# Antibody contacts on the strands of a Tobe domain

The site on this Tobe domain protein from Bacteroidota posed a problem of mixed chemistry. Its strands and loops set small hydrophobic side chains among acidic and basic ones, so an antibody Fv had to cover nonpolar surface while accommodating charges of both signs.

Target sequence: MNILTGKITAIEVSGSLSLVTAVAEDVVLKSIVIETPETASYLQEGRPVKLLFKETEVIIGVGNLSNISLQNRIAGTVSSIEKGSLISRLVINTRLGEIVSVITTRAVEQLNIDINAEVKAMIKTNEMMLSE

Starting Fv: VH: EVQLQESGPSLVKPSQTLSLTCSVTGDSKTIPWVSWIRKFPGNKLEYMGYINYNGHTGYHPSLKSRISITRDTSKNQHYLQLSSVTTEDTATYYCANAFGEYWGEGTLVTVSA VL: DIVLTQSPATLSVTPGDSVSLSCRASQSVGDYLHWYQQKSHESPRLLIKYASQSVSGIPSRFSGSGSGTDFTLSINSVETEDFGMYFCQQLYSAIETFGGGTKLEIK

Structure prediction before any mutation:
Amino acid sequence: MNILTGKITAIEVSGSLSLVTAVAEDVVLKSIVIETPETASYLQEGRPVKLLFKETEVIIGVGNLSNISLQNRIAGTVSSIEKGSLISRLVINTRLGEIVSVITTRAVEQLNIDINAEVKAMIKTNEMMLSE
Amino acid sequence: EVQLQESGPSLVKPSQTLSLTCSVTGDSKTIPWVSWIRKFPGNKLEYMGYINYNGHTGYHPSLKSRISITRDTSKNQHYLQLSSVTTEDTATYYCANAFGEYWGEGTLVTVSA
Amino acid sequence: DIVLTQSPATLSVTPGDSVSLSCRASQSVGDYLHWYQQKSHESPRLLIKYASQSVSGIPSRFSGSGSGTDFTLSINSVETEDFGMYFCQQLYSAIETFGGGTKLEIK
Repeated sequence: MNILTGKITAIEVSGSLSLVTAVAEDVVLKSIVIETPETASYLQEGRPVKLLFKETEVIIGVGNLSNISLQNRIAGTVSSIEKGSLISRLVINTRLGEIVSVITTRAVEQLNIDINAEVKAMIKTNEMMLSE
Repeated sequence: EVQLQESGPSLVKPSQTLSLTCSVTGDSKTIPWVSWIRKFPGNKLEYMGYINYNGHTGYHPSLKSRISITRDTSKNQHYLQLSSVTTEDTATYYCANAFGEYWGEGTLVTVSA
Repeated sequence: DIVLTQSPATLSVTPGDSVSLSCRASQSVGDYLHWYQQKSHESPRLLIKYASQSVSGIPSRFSGSGSGTDFTLSINSVETEDFGMYFCQQLYSAIETFGGGTKLEIK
């Protein structure tokens, strides 16, 4: 489980859903939650929040990523790769600390990912969770 | 690495408006959240308020009637205005990012007749 | 406002001593508490984030503990460059607050 801390900068409510925008260090991140400021008191601008996402939900991008709908993008460099026969575990050094991604070994090979590769760790807004 | 620097007058007369600039330079010129903090004589720190990337602000309740925090995204500058100052507003003024990893050097502002 | 009470106000020690600085909050702030060092004529320097997390570039002799209302900054084997002011800051509320500080001085 990857865990970051952010400050809430915006909350857009539609029914029982909120699109929550937070800043973590100097990176803007977004999460969709089934909570509103009326049902969850921590959902207020300026309040801190934990941003949680599974290692298996971190998509690794290399090169030109301009035409992809993913809104959460964190630049970093690969610091370690644990290659298995089917699954590989990558550690990405970022401005937000270490982020772990678990992707297929075939994807690592197809993208030519080595130690020190410049990558983007990407997470869907609906796979970003919030906690107090 | 990001660098923050405060600038503005060091002496302001009572009843005037104090105006300070926070300039952002370095690896990332965009900081999504800038806070203003001041340190009074006697080492008391006060969080004054913030502005985030979407222009939203939050102010300390005791300052709300006198404070304005604004920004110019094209210049990577953030501005503090504090109106109707008194000698009690004499302090060192800092800008900082959201979680206090980066602080400006601070600027001493003296309010004196 | 969330009030942070730091104690002691002044702590006089000899280099090599180990010390603990206290910060007590008027209500729970979870782990949203930072520790800073500030030397004369310098800006605050972040030492510990989120009560107990290390900060890159900070010597390992600095450590933090606690949660909720009671927090401790520990300095194992104080060095001469460690003398100065130490502040805690709560980030639980949108309008943050700071403690009154502890002055660490040479005996």

All structures and outcomes here came from computation, and no affinity was measured. Numbering runs sequentially along each chain, not by an antibody scheme. Binder residues are marked heavy or light, and all others belong to the target. Each variant was built on and compared with the incumbent, the best design up to then.

## The light-chain edge and CDR-H1

The first variant combined heavy p.Trp33Tyr with light p.Tyr32Phe and p.Leu91Ser. According to the structural model, it greatly decreased binding. No reliable pose emerged, so the cause could not be traced. In the starting design, heavy Trp33 had covered Lys7, Thr9, Val23 and Gly46, light Tyr32 had lain across Thr5, Pro48, Lys50 and Glu132, and light Leu91 had only grazed the target.

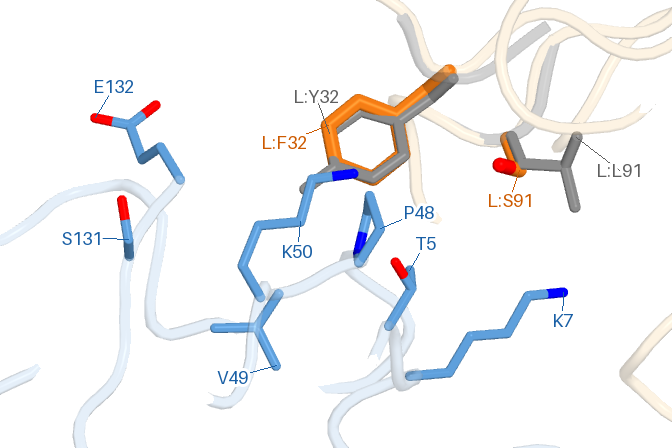
Light p.Tyr32Phe and p.Leu91Ser are overlaid on the earlier pose near target Thr5, Lys7, Pro48 and Lys50, with old side chains gray, new ones orange and target residues blue. Dashes in these pictures mark polar contacts in a single prediction; the discussion ignores those that don't recur across predictions.

I'd call heavy p.Pro32Arg and p.Thr57Ile with light p.Leu91Phe a big loser for predicted binding. Again the model could not place the antibody with confidence. Heavy Pro32 had rested on Val23 and Asp26, while the other two positions had been marginal, but none could be singled out.

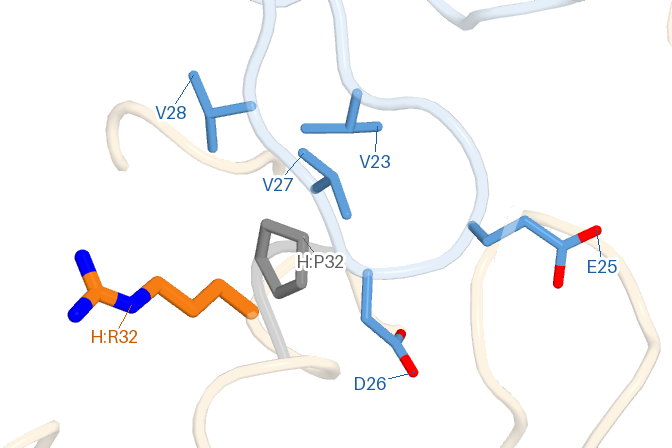
Heavy p.Pro32Arg is overlaid on the earlier pose beside target Val23, Asp26 and Val28.

The pairing of heavy p.Tyr102Leu and light p.Asp31Leu seemed to hurt badly in the prediction. Neither leucine kept a stable contact. Heavy Tyr102 had only brushed Asp26 and Arg95, whereas light Asp31 had formed a salt bridge with Lys50. Losing that charge pair was the likelier cost, although packing also shifted elsewhere.

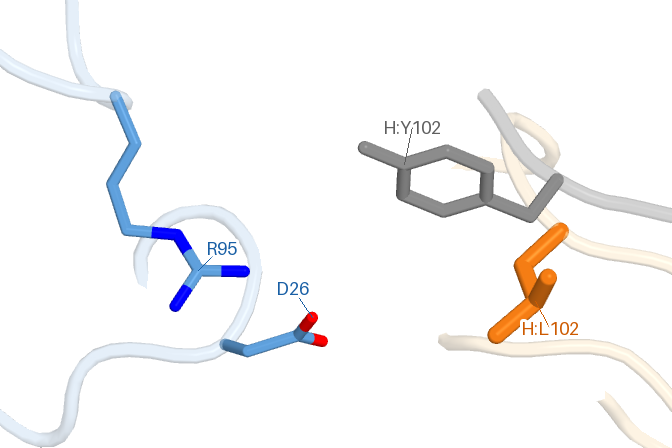
Heavy p.Tyr102Leu is shown with target Asp26 and Arg95.

## The valine patch and the basic side chains

According to the model, heavy p.Pro32Leu and p.Asn52Phe with light p.Ala94Pro increased binding. Heavy Leu32 kept Val23 and Asp26 and also reached Val27. Heavy Phe52 stayed against Thr9 but gave up the asparagine's hydrogen bond to Glu45, and light Pro94 extended from Gly46 to Arg47. The added nonpolar coverage plausibly outweighed the lost bond. This variant became the incumbent.

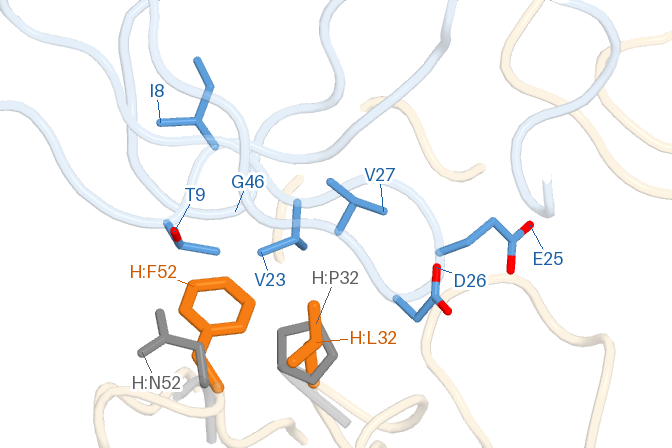
Heavy p.Pro32Leu and p.Asn52Phe are shown with target Thr9, Val23, Asp26 and Val27.

I'd call light p.Tyr92Arg with light p.Glu96Arg a severe loser for modelled binding. It yielded no trustworthy pose. Light Tyr92 had leaned on and hydrogen-bonded to Arg47, and light Glu96 had paired with Lys7. Both replacements put positive charge where a target cation had been, so repulsion was a reasonable inference.

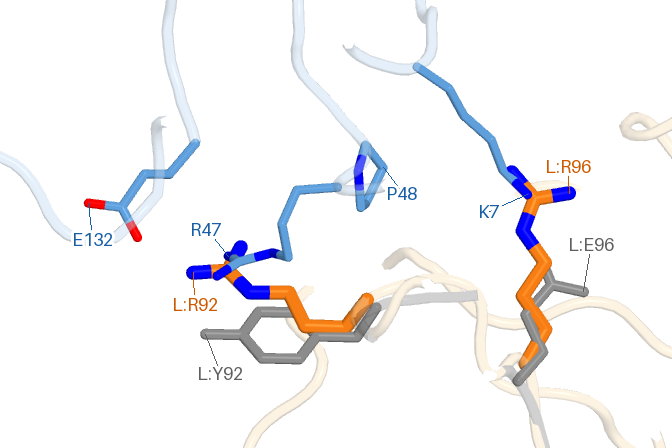
Light p.Tyr92Arg and p.Glu96Arg are overlaid on the earlier pose near target Lys7 and Arg47.

The combination of heavy p.Leu32Pro, heavy p.Tyr53Phe and light p.Tyr92Phe seemed to hurt computed binding. The restored proline had no lasting hold on the patch around Val23. Heavy Phe53 matched the tyrosine's contacts with Thr9, Val23 and Val28. Light Phe92 kept its backbone hydrogen bond to Arg47 but lost the one from the hydroxyl. That loss or the shorter reach at heavy 32 could have been responsible.

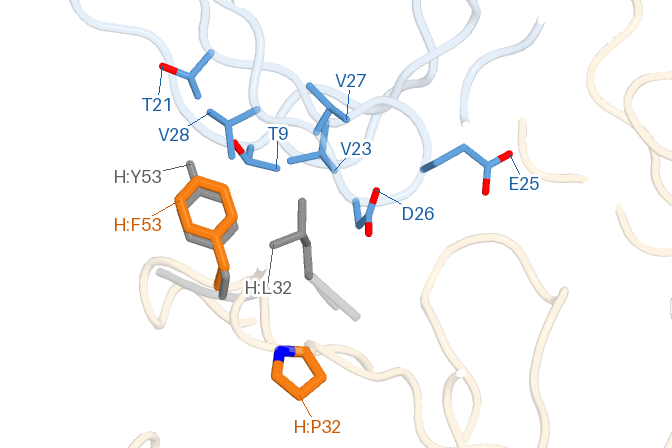
Heavy p.Tyr53Phe and p.Leu32Pro are shown with target Thr9, Val23, Asp26 and Val28.

According to the model, heavy p.Leu32Ile, p.Tyr53Asn and p.Phe99Tyr decreased binding. Heavy Ile32 fell short of Val27, and heavy Asn53 let go of Thr9, Val23 and Val28. Heavy Tyr99 added hydrogen bonds to the backbone of Lys7 and Val23, and light Lys49 gained a salt bridge to Glu25. These polar gains apparently did not repay the uncovered valines.

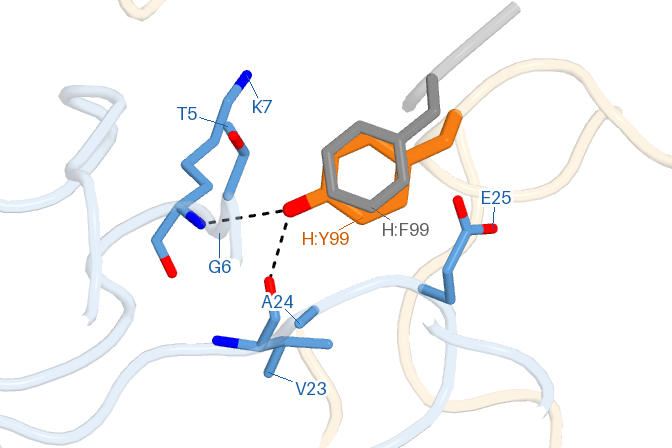
Heavy p.Phe99Tyr is shown with target Lys7, Val23, Ala24 and Glu25.

I'd call heavy p.Leu32Arg and p.Tyr53Phe with light p.Tyr50Phe about neutral for predicted binding. Heavy Arg32 lay along Val23, Asp26 and Val28 and hydrogen-bonded to the Asp26 backbone, its long aliphatic stem perhaps standing in for leucine. Heavy Phe53 kept the tyrosine's contacts and light Phe50 stayed on Thr5, suggesting that neither hydroxyl mattered much. The incumbent was retained.

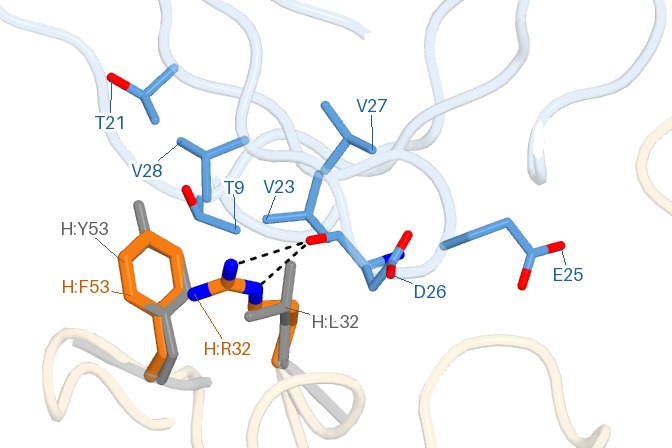
Heavy p.Leu32Arg and p.Tyr53Phe are shown with target Thr9, Val23, Asp26 and Val28.

## Around the Glu25 and Glu45 loops

The change of heavy p.His56Gly with p.Phe99Thr seemed to hurt in the model. Glycine removed the side chain that had rested against Glu45 and hydrogen-bonded to it. Heavy Thr99 still met Glu25 but no longer covered Ala24. Both replacements shrank a contacting residue, and their costs could not be separated.

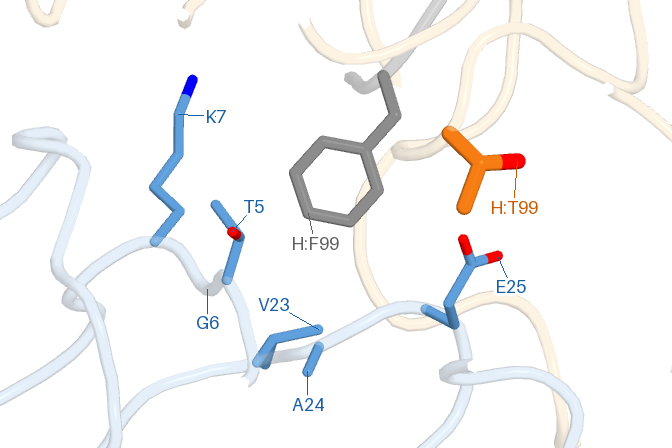
Heavy p.Phe99Thr is shown with target Val23, Ala24 and Glu25.

According to the model, heavy p.Glu101Arg with light p.Leu91Ile and p.Pro94Val increased binding. Heavy Glu101 had sat close to the like-charged Glu25. The arginine only skimmed that residue, so any benefit probably came from relieved repulsion, not a new salt bridge. Light Val94 added Gln44 to its contacts with Gly46 and Arg47, while light Ile91 stayed peripheral. All three passed into the new incumbent.

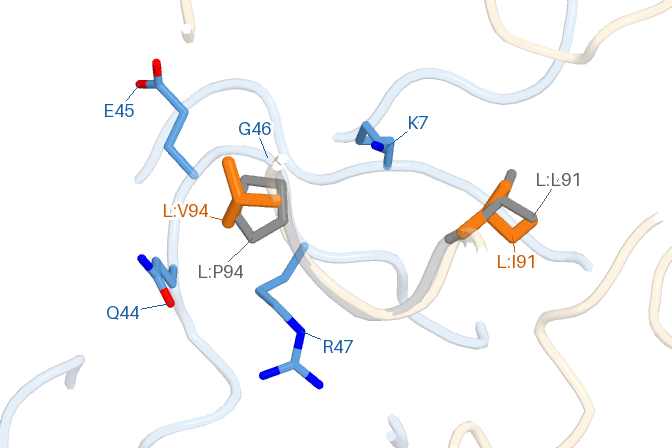
Light p.Pro94Val and p.Leu91Ile are shown with target Lys7, Gln44, Gly46 and Arg47.

I'd call heavy p.Thr30Val with p.Phe52Leu roughly neutral for computed binding, and it was not kept. Heavy Val30 lost the threonine's contact with Asp26. Heavy Phe52 had by then spanned Lys7, Thr9 and Gly46, whereas leucine touched Thr9 and Glu45. Heavy Trp33 picked up Thr9 and Gly46, and heavy Tyr50 bonded to Glu45, which may have evened the balance.

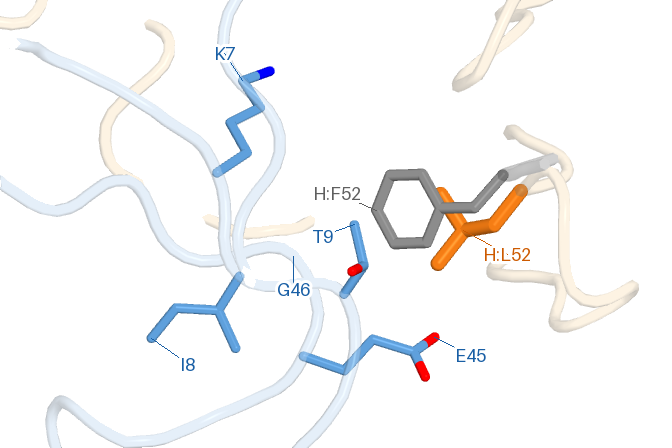
Heavy p.Phe52Leu is shown with target Lys7, Thr9, Glu45 and Gly46.

## CDR-H2 and its neighbors along the strands

The set of heavy p.Tyr50Phe, heavy p.Asn54Thr and light p.Tyr32Ile seemed to do great harm to predicted binding. Heavy Thr54 lost the asparagine's hydrogen bond to the Thr9 backbone, and heavy Tyr53 came off Val23 and Val28. Light Ile32 kept Pro48 but lacked the ring's reach to Lys50 and Glu132. Heavy position 50 had contributed little contact beforehand. Weakening both flanks at once probably explained the size of the drop.

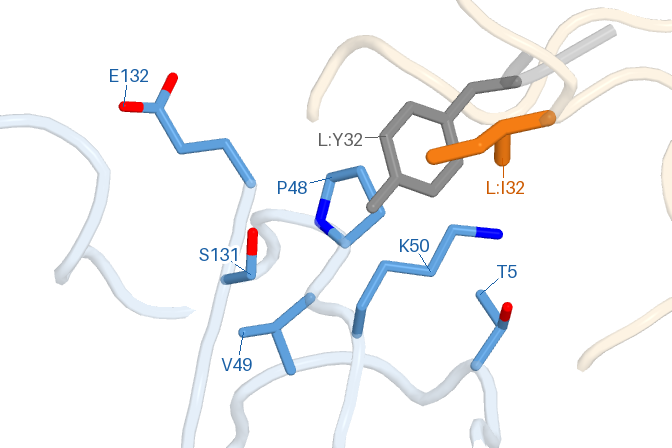
Light p.Tyr32Ile is shown with target Pro48, Lys50 and Glu132.

According to the model, heavy p.Phe52Asp with light p.Asp31Glu decreased binding. Light Glu31 preserved the salt bridge to Lys50. Heavy Asp52 hydrogen-bonded to Thr9, but it traded a nonpolar ring for a negative charge near Glu45, and heavy Leu32 lost Val23, Asp26 and Val27. The heavy-chain replacement therefore looked the likelier cause.

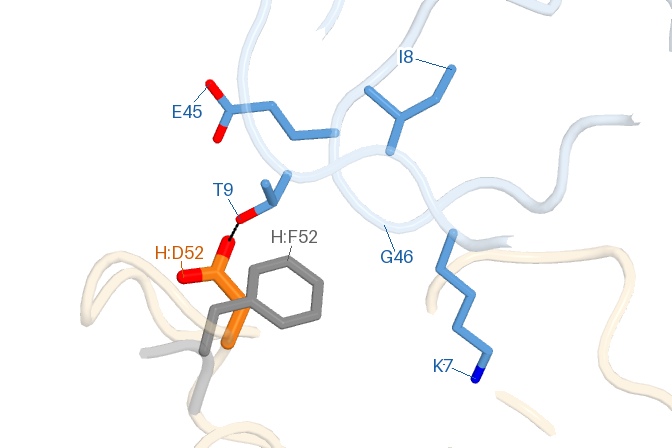
Heavy p.Phe52Asp is shown with target Lys7, Thr9, Glu45 and Gly46.

I'd call heavy p.Tyr53Val and p.Phe99Tyr with light p.Val94Leu a major loser for modelled binding. Heavy Val53 touched Thr9 but neither Val23 nor Val28, and light Leu94 kept only Gly46. Heavy Tyr99 again made backbone hydrogen bonds, now to Val23 and Glu25. As before, it came together with loss of the heavy 53 ring, so its own worth stayed unknown.

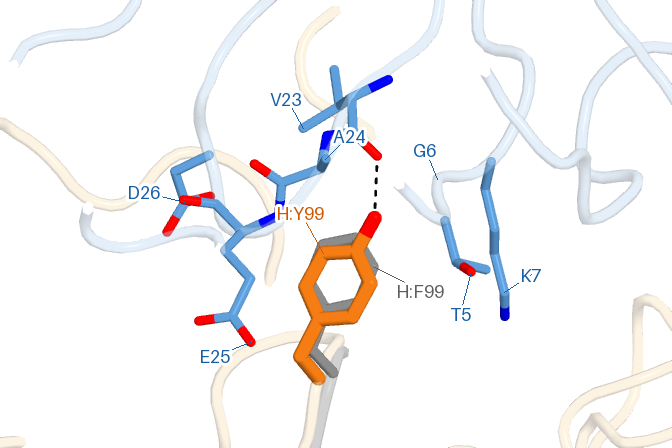
Heavy p.Phe99Tyr is shown with target Val23, Ala24 and Glu25.

## The Asp26 and Lys50 flanks

The pairing of heavy p.Thr30Arg and p.Trp33Ile seemed to help predicted binding. Heavy Arg30 turned a simple contact with Asp26 into a salt bridge, although it also approached the like-charged Arg95. Heavy Ile33 touched Lys7 and Val23, where tryptophan had retained only Lys7. Light Lys49 paired with Glu25, while heavy Phe52 lost Lys7 and Gly46. Better charge matching and a closer nonpolar fit may both have contributed, and this variant became the incumbent.

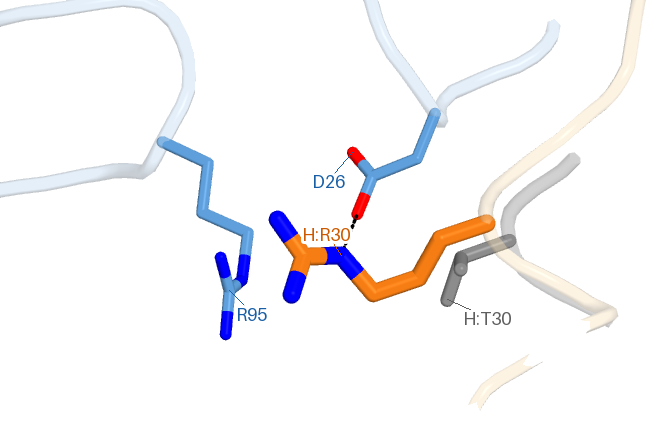
Heavy p.Thr30Arg is shown with target Asp26 and Arg95.

According to the model, heavy p.Tyr50Trp with light p.Asp31Tyr and p.Tyr92His decreased binding. Heavy Trp50 remained as marginal as the tyrosine. Light Tyr31 forfeited the Lys50 salt bridge, and light Tyr32 lost that lysine too. Light His92 kept the backbone hydrogen bond to Arg47 but no longer lay against it. A looser grip on these basic residues was the probable cost.

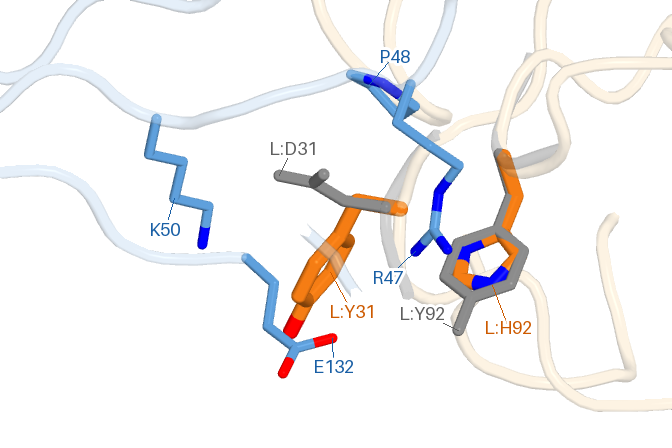
Light p.Tyr92His and p.Asp31Tyr are shown with target Arg47, Pro48 and Lys50.

I'd call heavy p.Arg30Asn with light p.Tyr32Asp and p.Val94Leu a big loser for predicted binding. No dependable pose was found, leaving the explanation open. The replacements removed the cation that had paired with Asp26, swapped the ring over Pro48 for an acid that might have faced Glu132, and enlarged the residue fitted against Gln44, Gly46 and Arg47.

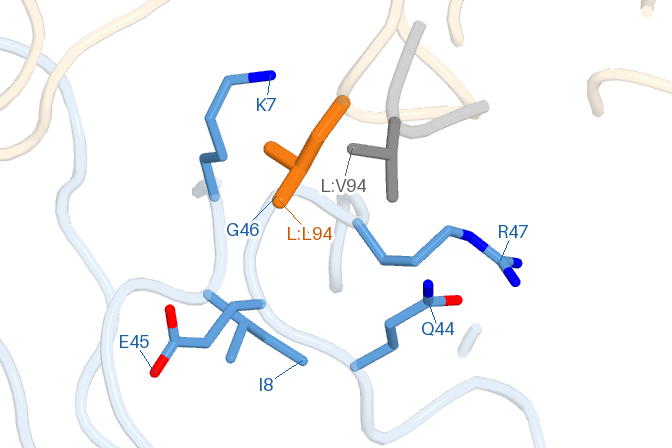
Light p.Val94Leu is overlaid on the earlier pose near target Gln44, Gly46 and Arg47.

## The whole interface

The best design was the incumbent established by heavy p.Thr30Arg and p.Trp33Ile. It also carried heavy p.Pro32Leu, p.Asn52Phe and p.Glu101Arg, and light p.Leu91Ile and p.Ala94Val. It was predicted to bind far better than the start, with a confidently modelled interface.

Final Fv: VH: EVQLQESGPSLVKPSQTLSLTCSVTGDSKRILIVSWIRKFPGNKLEYMGYIFYNGHTGYHPSLKSRISITRDTSKNQHYLQLSSVTTEDTATYYCANAFGRYWGEGTLVTVSA VL: DIVLTQSPATLSVTPGDSVSLSCRASQSVGDYLHWYQQKSHESPRLLIKYASQSVSGIPSRFSGSGSGTDFTLSINSVETEDFGMYFCQQIYSVIETFGGGTKLEIK

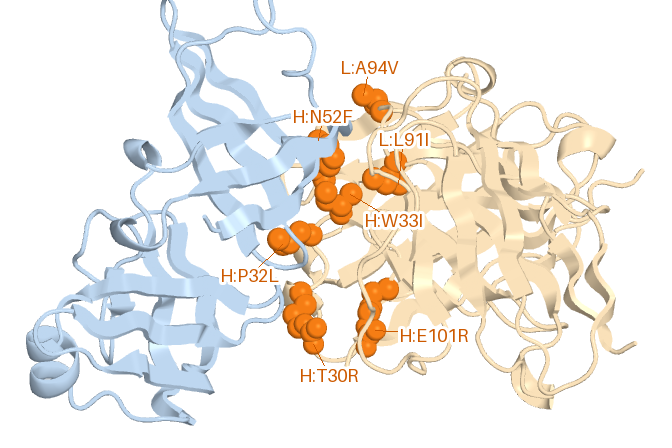
The final complex is shown with the target pale blue, the binder pale orange and side chains that differ from the start as orange spheres.

The predictions favored nonpolar cover over the target's valines and neighboring strand surface, though every replacement was tested in company. That meant leucine at heavy 32, isoleucine at heavy 33, an aromatic ring at heavy 53 and phenylalanine at heavy 99. Heavy 52 suited phenylalanine, with leucine apparently tolerated. On the light chain, tyrosines at 32 and 92 covered Pro48 and Arg47, and valine at 94 fitted against Gln44, Gly46 and Arg47.

Around that cover, the predictions favored complementary charges: heavy Arg30 for Asp26, light Lys49 for Glu25, light Asp31 for Lys50 and light Glu96 for Lys7. Heavy Asn54 and His56 supplied hydrogen bonds to the Thr9 backbone and to Glu45.

The model disfavored variants that put acids near Glu25 or Glu45, put cations opposite Lys7 and Arg47, or removed the acid at light 31. Variants with small side chains at heavy 53 or light 32, or leucine at light 94, also fared poorly. Extra hydrogen bonds did not rescue the predicted binding of designs that left the valine patch uncovered.